# Changing a minibinder against an XRE family regulator

The target was an XRE family DNA-binding transcriptional regulator from Actinomycetes, possibly a single domain of it.

Target sequence: MGRQQVQIEWRLRKVMATRDVWTATALRELLIERAGFEISLQSVSDLVKKQPVQVKVATLEALCTTLQCTPNELFGIDIPHDVSLAELDDTKSRGETRSSPRSR

Starting design, a 90-residue minibinder: MSAAERRELDRLFGDPEDFKEIAGEFFEAMSEEEKERPARHAIGYVREAMRATRRYGREDELRRVLERLIGTEERPEFREYLERIVREAQ

Computed backbone of the complex, before any changes:
């Protein structure tokens, strides 16, 4: 209500590119080969194309094993700039700063 | 086409839109300096695809796919980025 939440970004596509993996088909094959993680192509495609509502820890472990990455690489933290500027109802000048008016 | 050949080609470019979506995320979200490492990987990926298709006699198929991916891209700066990647992979 009063405070904008930190937004979590799903960064699987960014990790895939840095690990030279450029398709859902390639990722699925690697998940099976490197982590023994059986998963349908549609499920992998959904992980690649969409922000998930949930991710099982086993899935995170398989992704990290396969892509040789950490959970910190799969998740970004972002503060929506347009929300922080505009979203507080009492934001005459607060939209540009967090703790002080626009006296600067 | 053999089953093994199909598997390798599908891994590399069976869904070419995956490549464009992944490259586009970097292009839209990152500074020029941040794009350098993913660009080198993208060049390597396209180069690997060119080698595989040459090995199987499918160079024309890959060329048509790459031309379509570039030709359908309406964002001029991203299209130029893709063109550079393909040019440097050769």
């Amino acid at each position: 209500m009063g405070r904008q939440q930190v937004q979590i970004e799903w960064r699987l596509r960014k990790v895939m590119a840095t690990r030279d993996v450029w398709t859902a088909t390639a990722l699925r094959e690697l998940l099976i080969e490197r982590a023994g993680f059986e998963i349908s192509l549609q499920s992998v495609s959904d992980l690649v194309k969409k922000q998930p509502v949930q991710v099982k820890v086993a899935t995170l472990e398989a992704l990290c094993t396969t892509l040789q990455c950490t959970p910190n690489e799969l998740f970004g933290i972002d503060i929506p700039h347009d929300v922080s500027l505009a979203e507080l109802d009492d934001t005459k000048s607060r939209g540009e700063t967090r703790s002080s008016p626009r006296s600067r | 086409m053999s089953a093994a050949e199909r598997r390798e080609l599908d891994r590399l470019f069976g869904d070419p839109e995956d490549f464009k979506e992944i490259a586009g995320e970097f292009f839209e979200a990152m500074s020029e300096e941040e794009k350098e490492r993913p660009a080198r990987h993208a060049i390597g990926y396209v180069r690997e695809a060119m080698r595989a298709t040459r090995r199987y006699g499918r160079e024309d198929e890959l060329r048509r796919v790459l031309e379509r991916l570039i030709g359908t891209e309406e964002r001029p700066e991203f299209r130029e980025y893709l063109e550079r990647i393909v040019r440097e992979a050769q």

The site on the target comprised the helical residues Arg13, Lys14, Met16, Ala17, Ala24, Thr25, Leu41, Val48 and Lys49, and the loop residues Asp20, Trp22 and Thr23. All structures and outcomes here were computed, not measured, and real binding may differ.

Each mutant was made from the running best and compared with it. The starting design, which the model could not place reliably on the target, first held that role. Residues belong to the binder unless assigned to the target.

## Phenylalanine 19 to valine, tyrosine 45 to phenylalanine

The predicted affinity of the Val19/Phe45 mutant came out behind that of the running best. It shrank a side chain in helix 1 and removed a hydroxyl in helix 2, but neither design docked reliably, so contacts could not explain the loss.

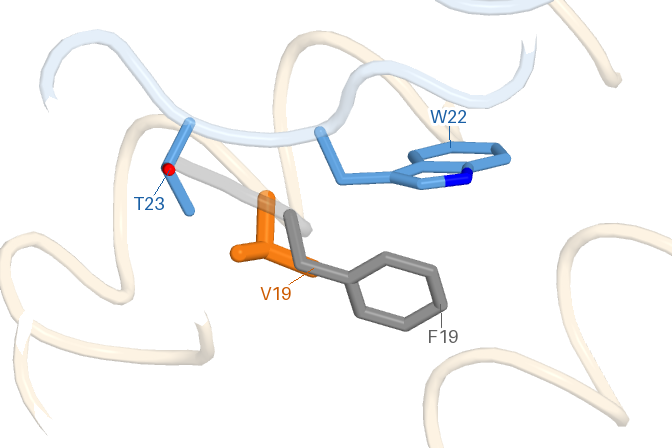
Phenylalanine 19 to valine with target Trp22 and Thr23; close-ups show the old side chain gray, the new one orange and target residues blue. Each close-up shows one of several predicted models, with close polar atoms joined by dashes; the discussion ignores those that don't recur across predictions.

## Aspartate 10 to glutamate, leucine 12 to asparagine, glutamate 25 to isoleucine

Predicted binding after these three changes was reduced. All lay in helix 1, where asparagine and isoleucine are generally poorer helix formers than the residues they replaced. With the pose still uncertain, the cause remained unknown.

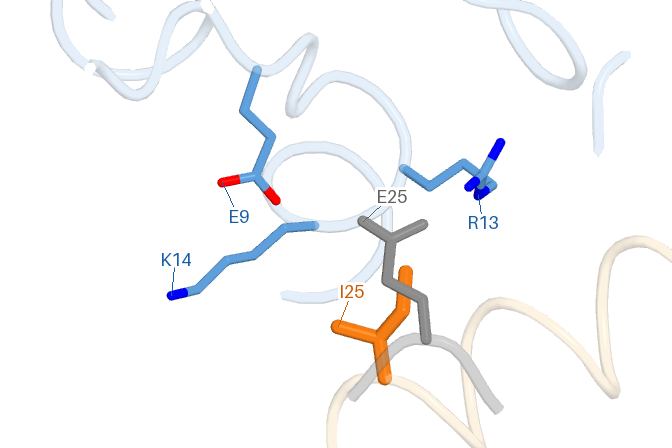
Glutamate 25 to isoleucine with target Glu9, Arg13 and Lys14.

## Aspartate 18 to tyrosine, tyrosine 45 to serine

Modelled binding was diminished by the Tyr18/Ser45 pair. Helix 1 traded a charge for an aromatic ring while helix 2 lost a ring, and no dependable interface emerged to interpret.

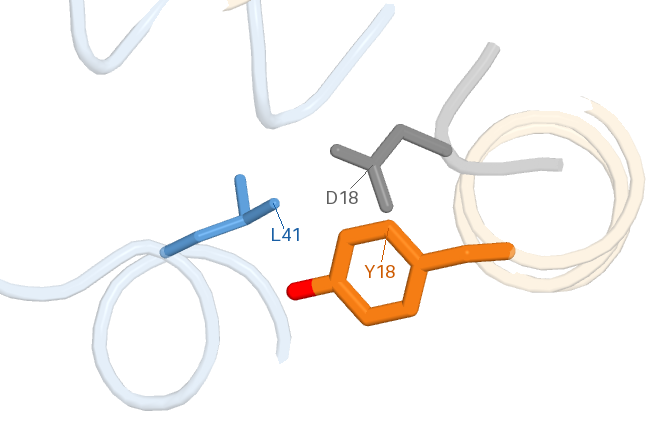
Aspartate 18 to tyrosine with target Leu41.

## Aspartate 18 to tryptophan, glutamate 25 to alanine

In this model, Trp18 and Ala25 appeared to leave the binder worse at binding the target. Helix 1 lost two negative charges and became more hydrophobic, yet still found no settled position.

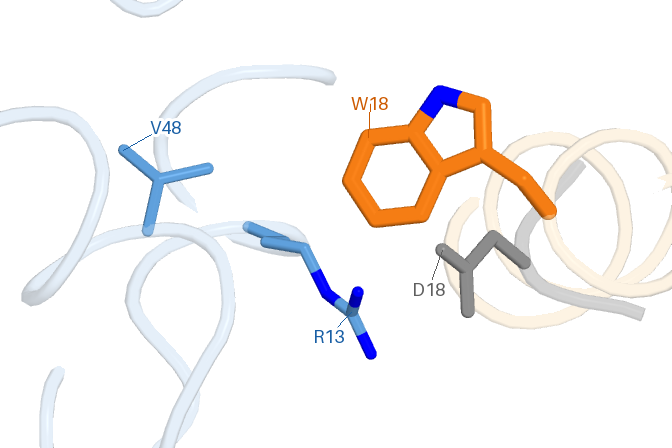
Aspartate 18 to tryptophan with target Arg13 and Val48.

## Glutamate 25 to arginine, alanine 29 to asparagine, tyrosine 45 to phenylalanine

Together these changes made for a worse predicted binder. A positive charge at position 25 might suit a site bearing arginine and lysines poorly, but no reliable pose supported that inference. The starting design remained the running best.

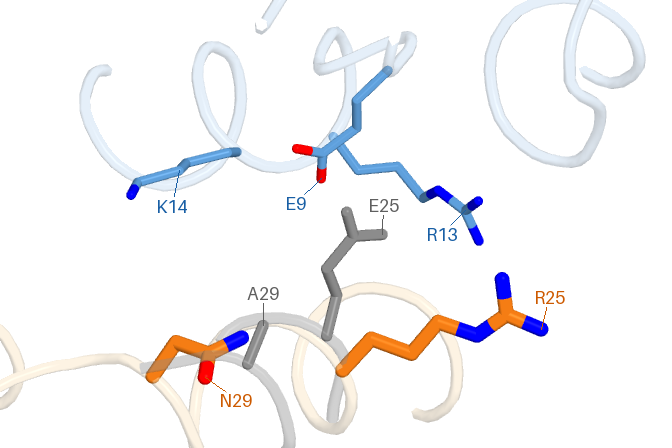
Glutamate 25 to arginine and alanine 29 to asparagine with target Glu9, Arg13 and Lys14.

## Proline 38 to alanine, glutamate 74 to proline

The Ala38/Pro74 mutant was expected to bind far more avidly, and became the running best. The binder now took a defined pose, with Ala38 in helix 2 resting against target Trp22. Pro74, in a loop, made no lasting target contact.

Alanine restores the backbone NH that proline lacks and offers a small methyl group to the tryptophan ring, while proline can stiffen a loop. Either effect might have helped, since the changes were never separated.

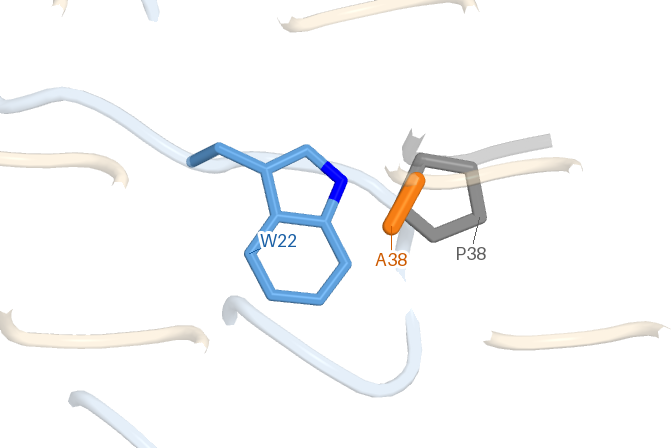
Proline 38 to alanine with target Trp22.

## Arginine 37 to alanine, proline 76 to glutamate

The computed affinity of the Ala37/Glu76 mutant fell far behind. Arg37 in helix 2 had lain against target Asp20 and formed a salt bridge with it, whereas alanine, lacking a polar group, kept no steady contact. Losing that partner plausibly hurt, although position 76, off the interface in helix 4, might have affected the fold.

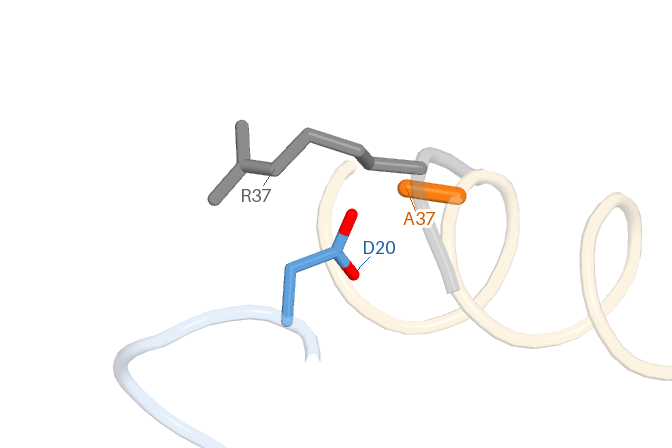
Arginine 37 to alanine with target Asp20.

## Aspartate 15 to histidine, glutamate 25 to aspartate

Predicted binding after these two helix 1 changes was greatly reduced. Asp15 had touched target Thr23 and hydrogen-bonded to target Thr25; histidine kept only the former contact. The shorter Asp25 preserved the salt bridge to target Arg13.

Elsewhere, Arg11 lost target Leu41, Met30 lost target Trp22, and Asp18 lost its salt bridge to target Lys49. New contacts from Glu21 to target Lys49 and Ile22 to target Val48 apparently did not compensate.

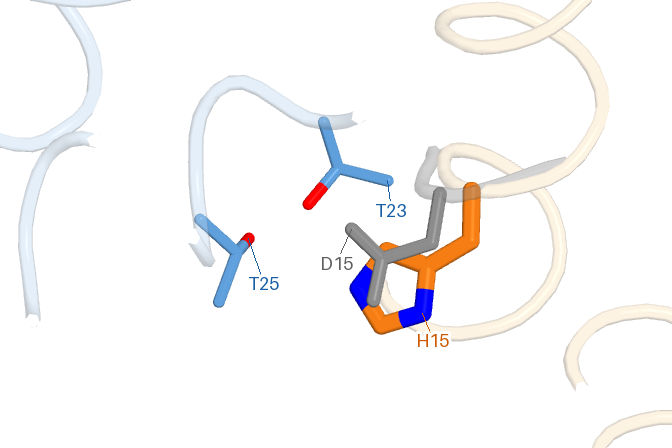
Aspartate 15 to histidine with target Thr23 and Thr25.

## Aspartate 15 to threonine, aspartate 18 to glutamate

Modelled binding was diminished by Thr15 and Glu18. Both still touched target Thr23, and Glu18 retained the hydrogen bond to the backbone of target Ala24. However, position 15 lost its bond to target Thr25, and position 18 its salt bridge to target Lys49. Glutamate keeps aspartate's charge, so reach and geometry probably mattered here.

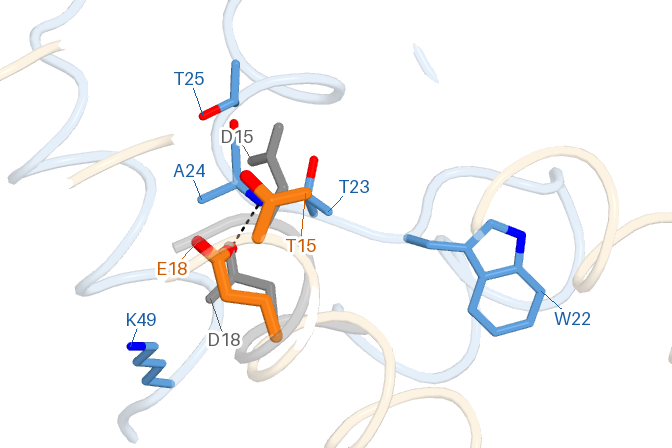
Aspartate 15 to threonine and aspartate 18 to glutamate with target Trp22, Thr23, Ala24, Thr25 and Lys49.

## Phenylalanine 13 to leucine, alanine 29 to glutamine, threonine 72 to serine

In this model, the three changes appeared to leave binding no better or worse. Positions 13 and 29 in helix 1 and position 72 in helix 3 had no stable target contact before or after. They were not carried forward.

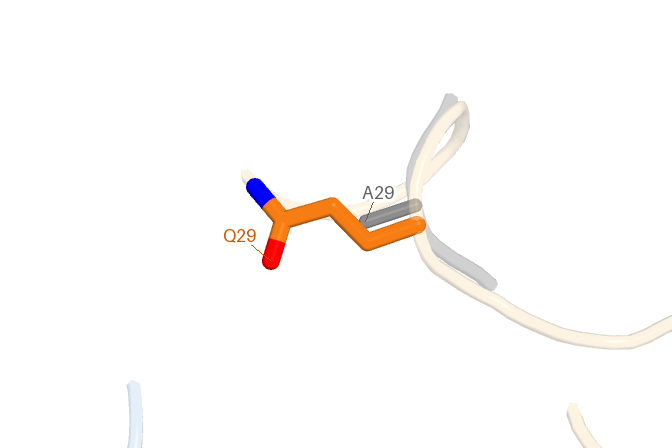
Alanine 29 to glutamine, with no target residue near enough to draw.

## Alanine 29 to glutamine, threonine 72 to serine

Gln29 and Ser72 made for an essentially unchanged predicted binder. Neither engaged the target, and the similar result with and without Leu13 suggested that leucine was also tolerated.

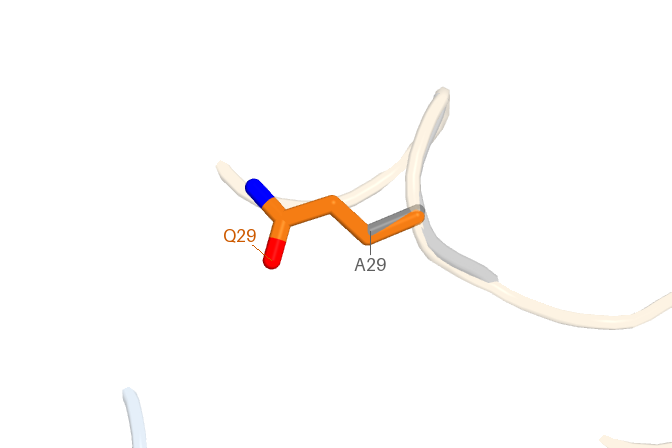
Alanine 29 to glutamine, with no target residue in range.

## Glutamate 5 to glutamine, alanine 29 to glutamine

The Gln5/Gln29 mutant was expected to bind about as well as the running best. Glutamine suits a helix, and the charge removed at position 5 had no steady partner on the target.

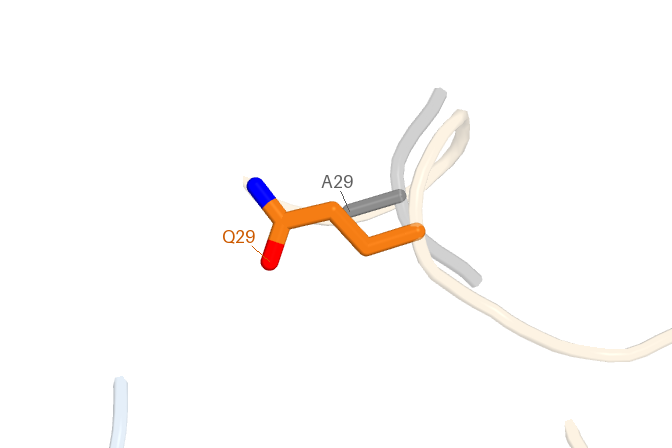
Alanine 29 to glutamine, with no target residue close by.

## Glutamate 5 to glutamine, phenylalanine 13 to leucine, threonine 72 to serine

The computed affinity of this triple mutant came out about even. These mild changes again fell outside the interface, and the Ala38/Pro74 design remained the running best.

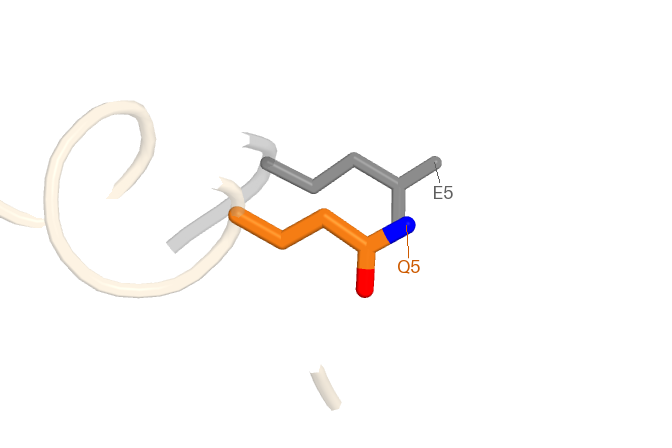
Glutamate 5 to glutamine, with no target residue near enough to draw.

## Glutamate 21 to glutamine, phenylalanine 26 to arginine, tyrosine 45 to glycine

Predicted binding after these changes was sharply reduced. Phe26 in helix 1 had covered target Arg13, Lys14 and Ala17; arginine lost the Arg13 contact and brought positive charge to a basic patch. Tyr45 had rested on target Trp22 and Thr23, while glycine, which also tends to weaken helices, held neither.

The pose shifted, separating Ala23 from target Trp22 and His41 from target Asp20. Gln21 pressed closer to target Lys49, and Ile22 gained target Met16, Ala17 and Val48, but these gains seemingly could not replace two aromatic rings.

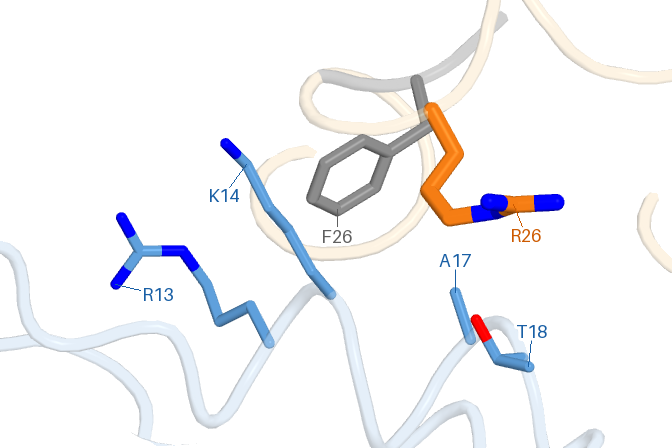
Phenylalanine 26 to arginine with target Arg13, Lys14, Ala17 and Thr18.

## Arginine 37 to asparagine, tyrosine 45 to histidine

Modelled binding was diminished by this helix 2 pair. Asn37 only grazed target Asp20, without the salt bridge, and the smaller, more polar His45 lost tyrosine's contacts with target Trp22 and Thr23. Either loss could have been responsible.

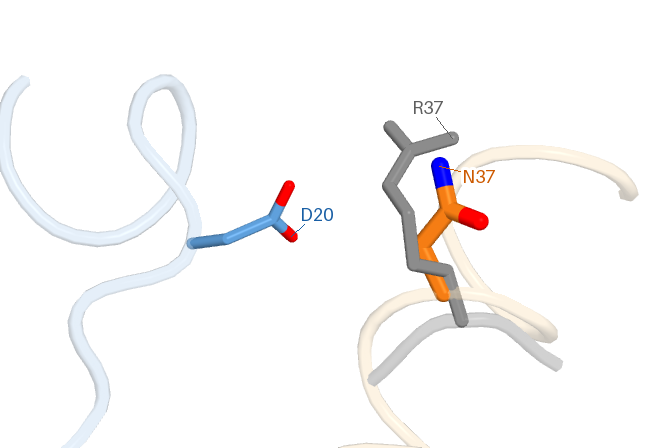
Arginine 37 to asparagine with target Asp20.

## Arginine 37 to serine, histidine 41 to alanine, alanine 42 to leucine

In this model, these helix 2 changes appeared to leave the binder worse at binding. Ser37 replaced the salt bridge to target Asp20 with a hydrogen bond. His41 had touched target Asp20 and Trp22, but alanine reached only the tryptophan. Leu42 added no target contact, though its bulk might have disturbed the binder's own packing.

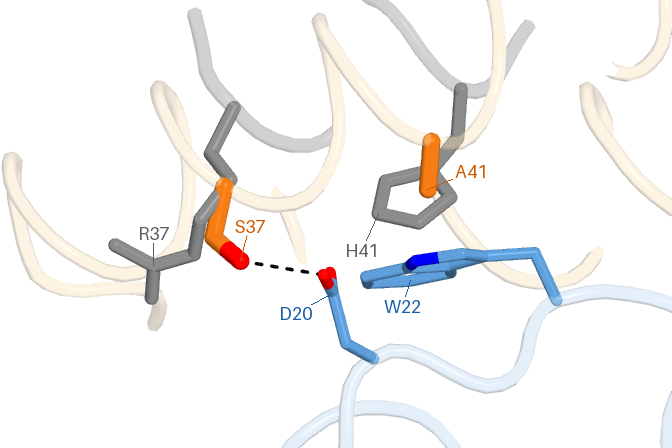
Arginine 37 to serine and histidine 41 to alanine with target Asp20 and Trp22.

## Aspartate 15 to glutamate, phenylalanine 19 to leucine, methionine 30 to tyrosine

These changes made for a far worse predicted binder, which no longer docked reliably. Asp15 had engaged target Thr23 and Thr25, while Phe19 and the loop residue Met30 had both lain against target Trp22. Reshaping all three may have spoiled a close fit, but none could be blamed individually.

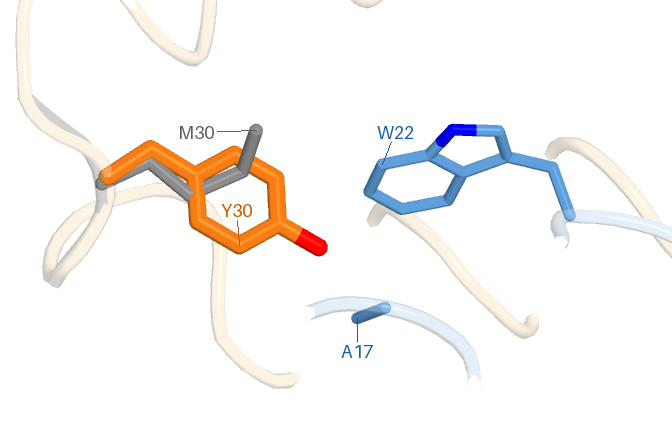
Methionine 30 to tyrosine with target Ala17 and Trp22.

## Isoleucine 22 to valine, arginine 37 to lysine, alanine 38 to serine

The Val22/Lys37/Ser38 mutant was expected to bind far less avidly, and its pose became uncertain. Ile22 had contacted target Arg13 and Trp22, Ala38 the same tryptophan, and Arg37 target Asp20. Although each change looked conservative, trimming one hydrophobic neighbour of the ring and making another polar may have loosened the fit.

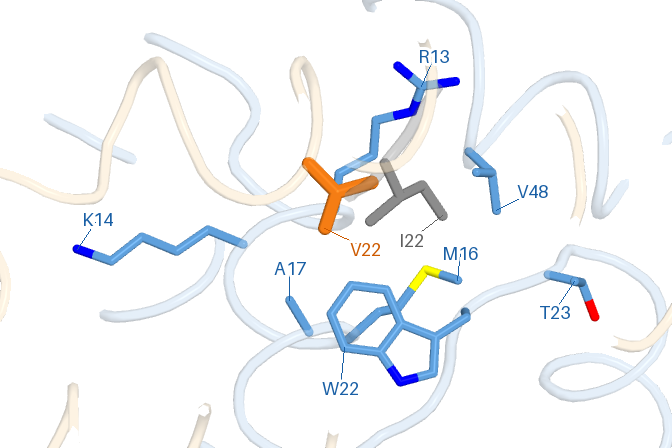
Isoleucine 22 to valine with target Arg13, Lys14, Met16, Ala17, Trp22, Thr23 and Val48.

## Proline 16 to leucine, arginine 37 to serine, arginine 58 to alanine

The computed affinity of this mutant came out ahead, and all three changes were kept. Ser37 again hydrogen-bonded to target Asp20, so the salt bridge was dispensable, and the earlier serine mutant may have suffered from its changes at 41 and 42. Leu16 in helix 1 and Ala58 in helix 3 made no lasting target contact. They may have steadied their helices, but contacts alone did not explain the gain.

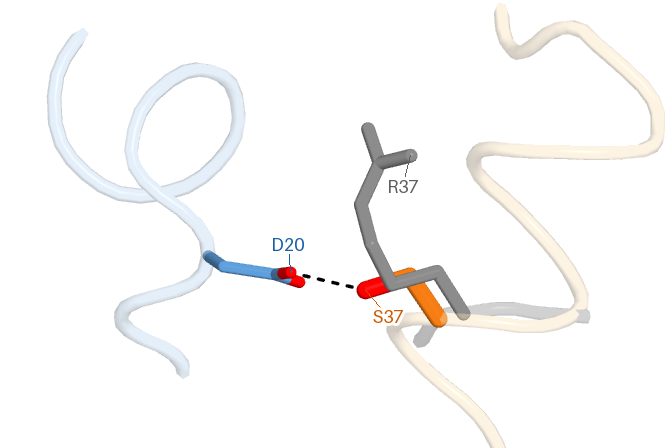
Arginine 37 to serine with target Asp20.

## The overall best design

The best design carried Leu16, Ser37, Ala38, Ala58 and Pro74. It was predicted to bind far better than the start, with a confidently modelled interface.

Final sequence: MSAAERRELDRLFGDLEDFKEIAGEFFEAMSEEEKESAARHAIGYVREAMRATRRYGAEDELRRVLERLIGTEPRPEFREYLERIVREAQ

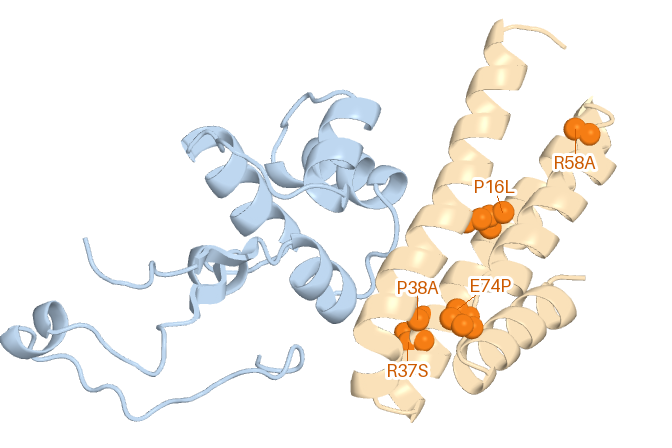
The final complex, with the target pale blue, the binder pale orange and side chains differing from the start as orange spheres.

## What this target wants from a binder

The predictions favored enclosing target Trp22 with a mix of large and small, mostly nonpolar side chains: Phe19, Ile22, Ala23, Met30, Ala38, His41 and Tyr45. Phe19 also made a backbone-to-backbone hydrogen bond with it, and Phe26 laid an aromatic ring across target Arg13, Lys14 and Ala17.

Around this core, they favored short acidic residues, with Asp15 bonding to target Thr25 and Asp18 to the backbone of target Ala24. Glu25 paired with target Arg13, Arg11 lay against target Thr25 and Leu41, and position 37 was best served by a donor to target Asp20, for which serine sufficed.

Mutants that replaced either aspartate, removed the ring at 26, shrank Tyr45 or altered the tryptophan's close neighbours in the docked design were predicted to bind worse, though always with several changes at once. Proline at 38 also looked best avoided, while mild changes at 5, 13, 29 and 72 made little predicted difference.